The starting design is a 90-residue minibinder that lays a β-sheet across a helical face of its target, a Roadblock/LAMTOR2 domain-containing protein from unclassified Nitrososphaerota.

Target sequence: MASKIENLEYVCKKIMDVDPTIRFVGVVNGKGKLIEGGPKQGVKPLVDQKESEMVLMEIALMARLRREHDIHLGPVNFTVSHREKVVLMTFPAGNDTIYVSATKEIDLGKVPFNISQILSSDIKK

Starting design: MSLEEQVIRQALVKVREVLESKEFSQMAALKAKAKLSNGKEVDVKIVVRRDLKGEPRAFILIPRSDDVESGLLEFTEKEIKEQLEKVDKQ

Predicted complex (target, then binder):
């Protein structure tokens, strides 16, 4: 558990460096709490802390519901929400979820797959 | 009872109302206000749905405030009934 936390900090930094469009990288637990990570230096939040925490709880809820289908569909590799002002991505990490936000210029044909590859090689249960 | 327990129990009363409604089928989402003993209010989001086995589950999204810690909580049908039985007997 302690080594998992140290690994998560390293993984968040590695993901942050994948692409200049990335705004935020964090680890969200099953209760929707941010346990590691944060915004890229200099990036201003789009929402206040209370709204941000609701978004993270909603991410945790969706991850919990999606896992019910893993037996037949396989685990989720990633999800993408393409919004008018931001692109949000999630990546399963055991009972946690890696949350990444990026600007609209992100290459969605490349970057989510690059992040997923980092997680498959660097995060083990 | 703690302020967090007050939020949870009030939210579960709403969950029971949803589960007992003839209009409830597979899923409902709603907002509720919990009124605390200190005079403050906490707004929560509630999702009630049936899982793949048809069993109801409740999820309560509690935002951070000065009075309660934020978090996503999950309750099975058994847990909902147990929590509300304690309230009903008191």
């Amino acid at each position: 558990m302690a080594s998992k936390i140290e690994n998560l900090e390293y993984v968040c930094k590695k993901i942050m460096d994948v692409d200049p469009t990335i705004r935020f990288v964090g680890v969200v637990n099953g209760k929707g709490k941010l346990i590691e990570g944060g915004p890229k230096q200099g990036v201003k939040p789009l929402v206040d802390q209370k709204e941000s925490e609701m978004v993270l709880m909603e991410i945790a809820l969706m991850a919990r519901l999606r896992r019910e289908h893993d037996i037949h569909l396989g685990p989720v590799n990633f999800t993408v929400s393409h919004r008018e002002k931001v692109v949000l991505m999630t990546f399963p990490a055991g009972n946690d979820t890696i949350y990444v936000s990026a600007t609209k210029e992100i290459d969605l044909g490349k970057v989510p797959f690059n992040i997923s590859q980092i997680l498959s090689s660097d995060i083990k249960k | 009872m703690s302020l967090e327990e007050q939020v949870i129990r009030q939210a579960l009363v709403k969950v029971r109302e949803v589960l007992e409604s003839k209009e409830f089928s597979q899923m409902a989402a709603l907002k509720a206000k919990a009124k605390l003993s200190n005079g403050k209010e906490v707004d929560v989001k509630i999702v009630v749905r049936r899982d793949l086995k048809g069993e109801p589950r409740a999820f309560i999204l509690i935002p951070r405030s000065d009075d309660v810690e934020s978090g996503l909580l999950e309750f099975t049908e058994k847990e909902i009934k147990e929590q509300l039985e304690k309230v009903d007997k008191q």

In the middle of the interface, binder F59, L61 and L72 cover target M54, M57, A60, L61 and L65, and L72 forms a backbone hydrogen bond with K31 in a target loop. Around them, binder K45, R49, R64, E69 and E74 form salt bridges with target E58, E68, E53, K33 and R64, respectively.

Each step makes a few swaps in the parent sequence, the best design so far, and is compared with it. All structures and changes in binding here are predictions, not measurements.

## Step 1: L72D/E74W

With L72D/E74W, the design ranks far worse. In the parent sequence, L72 rests against target K31, M57, A60 and L61, while E74 pairs with target R64. The variant cannot be placed reliably. Burying a carboxylate among nonpolar groups is probably costly, and tryptophan cannot replace the salt bridge.

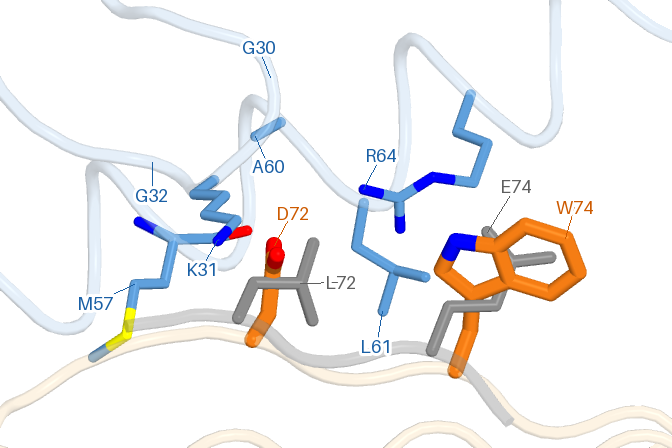
L72D/E74W near target K31, M57 and R64, with old side chains gray, new ones orange and target residues blue. These views use one predicted model apiece and draw its polar contacts as dashes; the discussion ignores those that don't recur across predictions.

## Step 2: R49V/R64Y

The predicted effect of R49V/R64Y is neutral, so the parent sequence stays. Binder V49 still touches target L65, and Y64 still touches target E53, but the salt bridges to target E68 and E53 disappear. Those charge pairs seem dispensable, although the two swaps could offset each other.

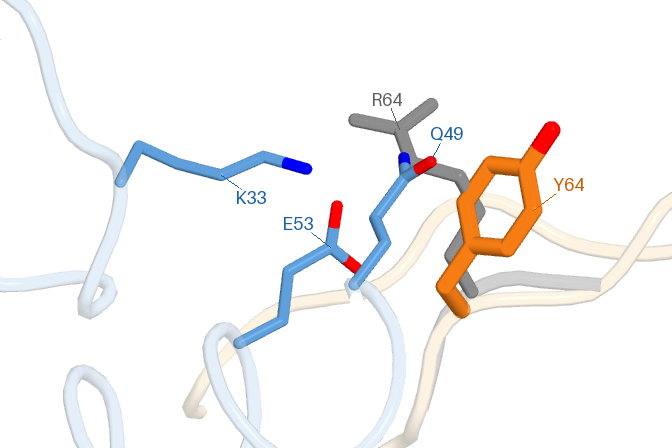
R64Y beside target K33, Q49 and E53.

## Step 3: L52K/E69K

The loop swaps L52K/E69K rank worse. Binder K52 adds a hydrogen bond to the backbone of target E68, but reversing the charge at position 69 breaks the salt bridge to target K33. Binder F59 also leaves target L65, and L72 loses its backbone bond to target K31. These losses plausibly outweigh the gain.

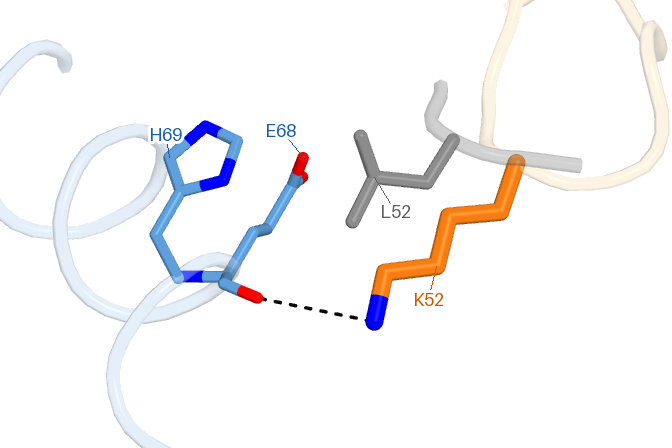
L52K beside target E68 and H69.

## Step 4: L61R/S70E

L61R/S70E has a strongly negative predicted effect and leaves the binding mode uncertain. Binder L61 normally lies against target M54, M57 and E58, and S70 hydrogen-bonds to target K33. Both new charges have potential partners nearby, but arginine probably suits the methionine surface poorly.

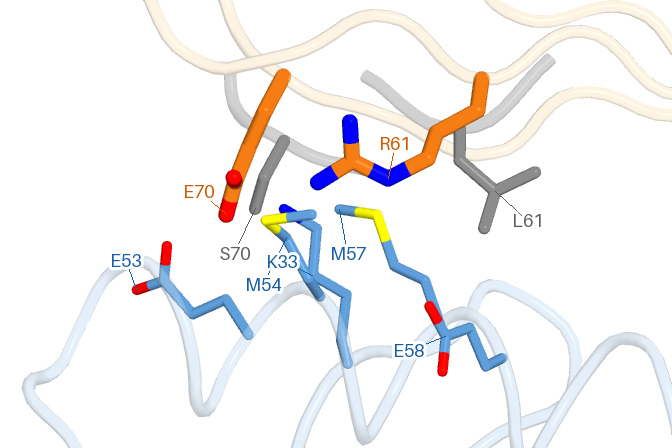
L61R/S70E near target K33, M54, M57 and E58.

## Step 5: F59Y/E69P/L72W

F59Y/E69P/L72W ranks far worse, with no dependable model of the complex. Tyrosine adds a hydroxyl where F59 meets target L61 and L65, proline removes the charge facing target K33, and tryptophan may overcrowd the space that holds binder L72. Any of these could contribute.

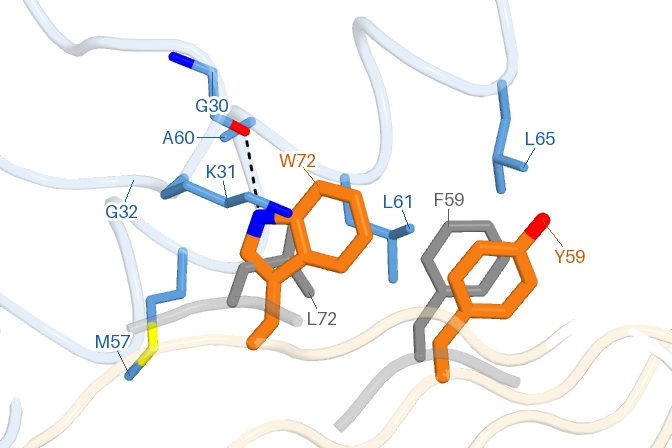
F59Y/L72W near target K31, M57, L61 and L65.

## Step 6: K45I/L52I

For K45I/L52I, the predicted effect is strongly negative, and no trustworthy pose emerges. In the parent sequence, K45 lies along target M54 and pairs with E58, while binder L52 touches target E68. Losing the charge pair is a plausible cause, though β-branched isoleucine might also disturb the loop at position 52.

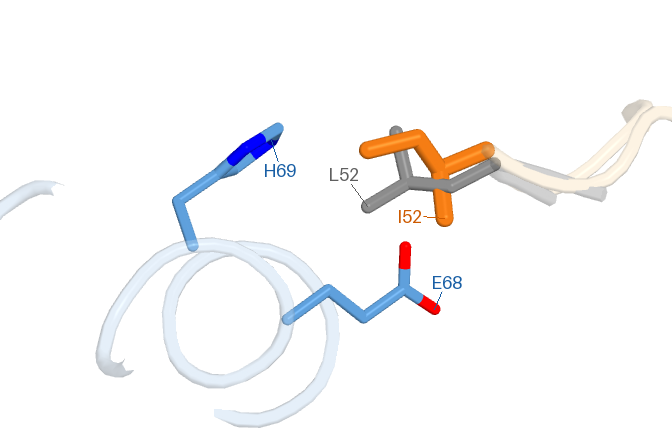
L52I, laid onto the earlier design's pose, beside target E68 and H69.

## Step 7: Q26R/P63N

Q26R/P63N ranks better and becomes the parent sequence. Binder position 26 makes no lasting target contact before or after, and N63 touches target K50 and M54 just as proline does. Binder R64 gains contact with target K50. Removing proline may let the strand end settle, but the contacts explain little here.

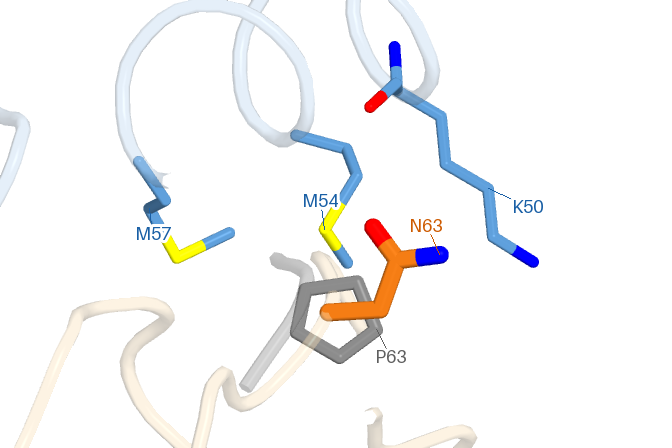
P63N beside target K50, M54 and M57.

## Step 8: R57E/L61Y

The pair R57E/L61Y ranks far worse and has no reliable placement. Glutamate should relieve the repulsion between binder R57 and target R64, so suspicion falls on tyrosine, which may fit poorly against target M54, M57 and E58. That reading agrees with step 4, though neither step isolates binder position 61.

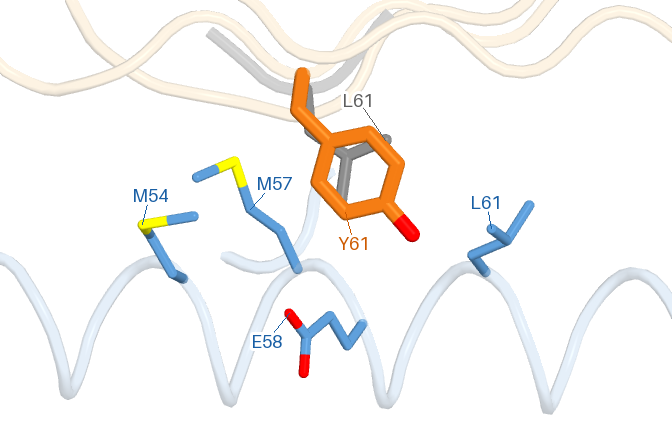
L61Y near target M54, M57 and E58.

## Step 9: R64K/L72A

The predicted effect of R64K/L72A is strongly negative, and the pose becomes uncertain. Lysine keeps the charge that binder R64 offers target E53. Alanine, however, removes most of the side chain covering target M57, A60 and L61, making lost nonpolar packing the likelier cause.

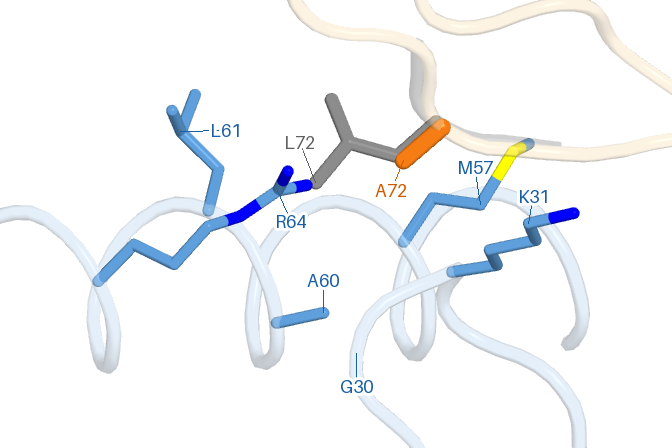
L72A near target K31, M57, A60 and L61.

## Step 10: R64G/L73E

R64G/L73E has a positive predicted effect, and both swaps are carried forward. Binder position 64 gives up its contacts with target Q49 and E53, while G64 and N63 gain backbone hydrogen bonds to target K50. Binder E73 forms a salt bridge with target K31, where leucine has no steady contact. A more flexible loop, the new charge pair or both may account for the gain.

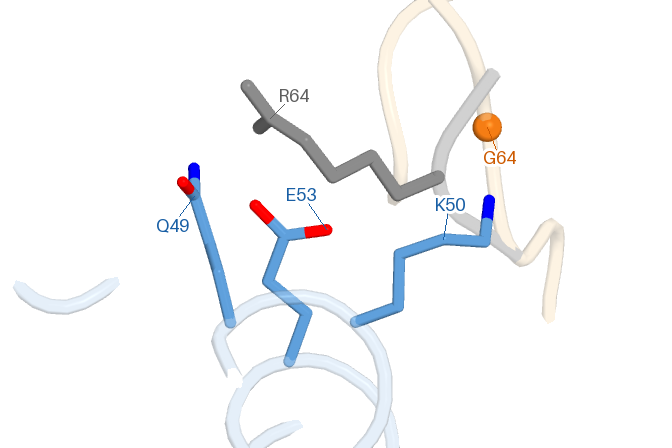
R64G beside target Q49, K50 and E53.

## Step 11: L52S/E69D

L52S/E69D ranks about the same and is not kept. Serine loses leucine's contacts with target E68 and H69, and the shorter aspartate only grazes target K33, without a salt bridge. These loop contacts appear to contribute little in this parent sequence.

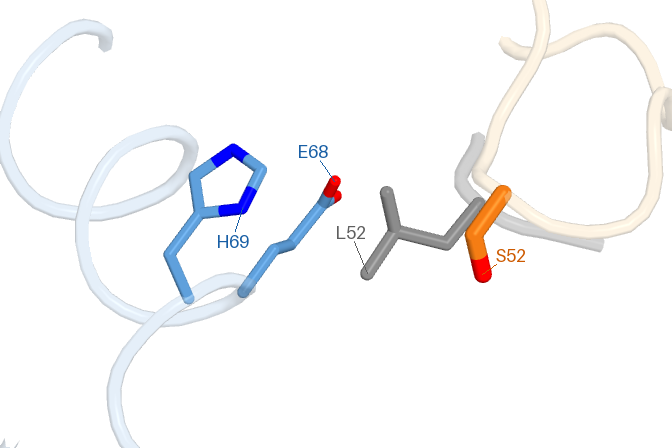
L52S beside target E68 and H69.

## Step 12: K45A/L72A/E74Y

With K45A/L72A/E74Y, the design ranks far worse and finds no convincing pose. The swaps remove the charges that pair with target E58 and R64, along with the leucine against target A60 and L61. All three positions feature in earlier steep drops, so the blame cannot be divided.

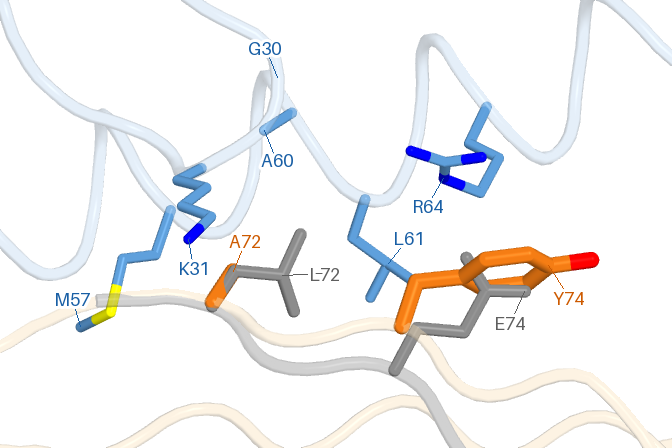
L72A/E74Y near target K31, A60, L61 and R64.

## Step 13: E4K/L12M/A29S

E4K/L12M/A29S ranks better and is adopted as the parent sequence. None of the original residues touches the target steadily, and neither M12 nor S29 does. Binder K4 and R57 now approach like charges, target K31 and R64. The contacts do not explain the gain, which might arise within the binder's own fold.

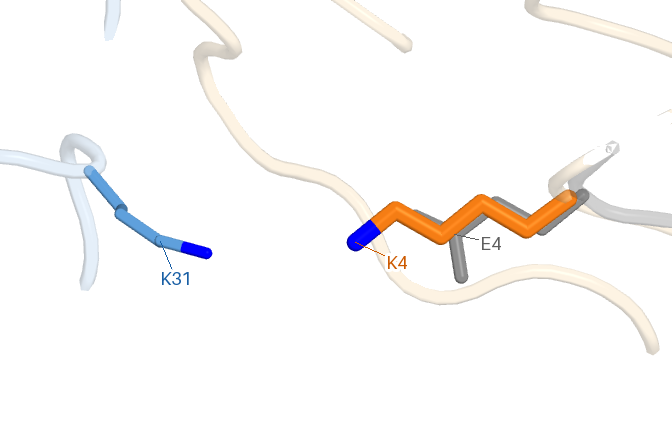
E4K near target K31.

## Step 14: R49K/L72F

For R49K/L72F, the predicted effect is negative. Binder K49 preserves the contact with target L65 and the salt bridge to E68. Binder F72 keeps leucine's contacts, including the backbone bond to target K31, and also reaches target G30, while binder F59 loses touch with target R64. The larger ring may shift the sheet unfavorably.

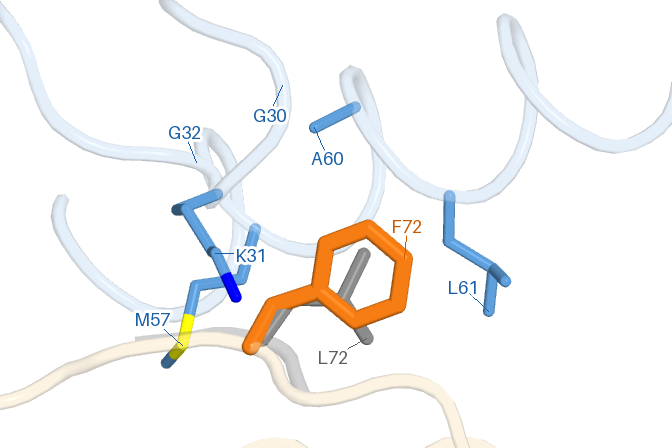
L72F near target G30, K31, A60 and L61.

## Step 15: D43Q/S70Y/G71I

D43Q/S70Y/G71I ranks far worse. Binder Y70 trades serine's hydrogen bond to target E53 for bonds to target G32, K33 and L34. Binder I71 leans on target K31, and Q43 loses a faint contact with target K50. The added contacts do not account for the drop; replacing glycine may strain the backbone next to binder L72.

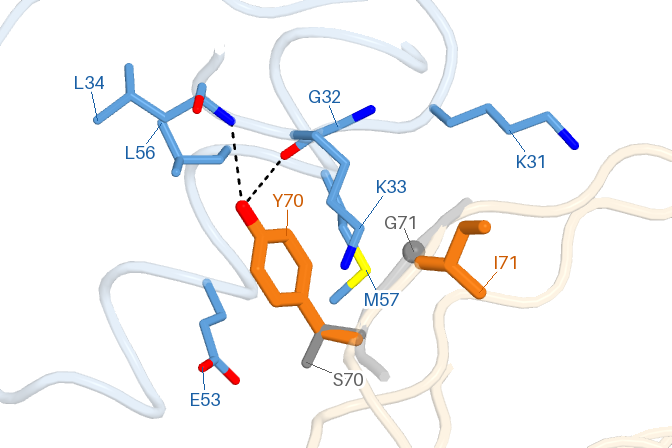
S70Y/G71I near target K31, G32, K33, L34 and E53.

## Step 16: I62F/G71R

I62F/G71R has a strongly negative predicted effect. Before and after, both positions only brush target M57, with position 71 also skimming target K31. Binder L52 loses target H69, but such small changes explain little. As in step 15, losing G71 may distort the binder, and phenylalanine could crowd its interior.

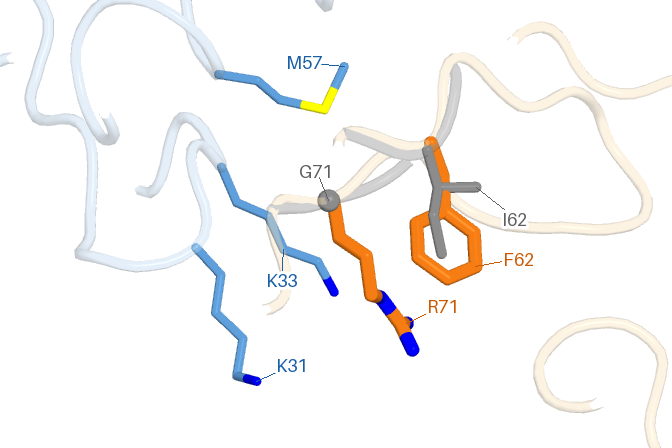
I62F/G71R near target K31, K33 and M57.

## Step 17: K45R/L52A/N63M

K45R/L52A/N63M ranks far worse. Binder R45 keeps the salt bridge to target E58 but leaves target M54, and A52 no longer reaches target H69. Binder M63 touches target K50 and M54 without asparagine's hydrogen bonds to K50. Since step 11 tolerates a small residue at position 52, the other swaps are likelier causes.

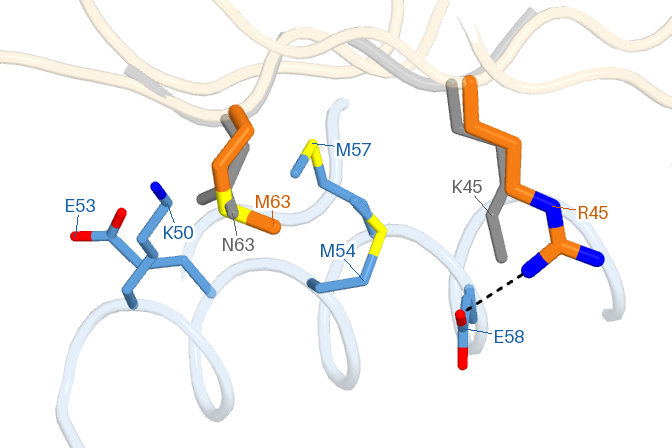
K45R/N63M near target K50, M54 and E58.

## What this target wants

The best design comes from step 13. It carries E4K/L12M/Q26R/A29S/P63N/R64G/L73E and ranks far better than the start, with a confidently predicted interface.

Final design: MSLKEQVIRQAMVKVREVLESKEFSRMASLKAKAKLSNGKEVDVKIVVRRDLKGEPRAFILINGSDDVESGLEEFTEKEIKEQLEKVDKQ

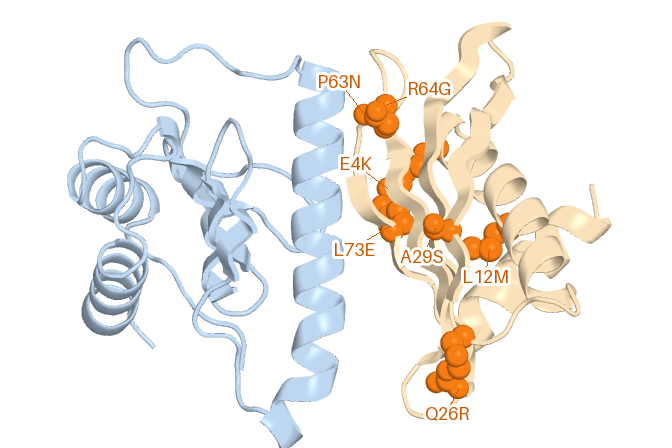
The final complex, with the target pale blue, the binder pale orange and side chains that differ from the start as orange spheres.

The predictions favor a closely fitted nonpolar center: binder L61 on target M54 and M57, F59 on target L61 and L65, and L72 on target A60 and L61, with its backbone bonded to target K31. Every variant that changes either binder leucine ranks worse, although swaps always come in groups, so single-position lessons remain inferences.

Around that center, the favored design pairs binder K45, E73 and E74 with the opposite charges of target E58, K31 and R64. It uses polar N63 and flexible G64 to hydrogen-bond to target K50, and keeps glycine at position 71. Binder positions 49, 52 and 69 appear more forgiving, accepting valine, serine and aspartate, respectively.

The predictions argue against charged, much smaller or aromatic replacements for the central leucines, large side chains at binder position 71, and giving up the lysine that serves both target M54 and E58.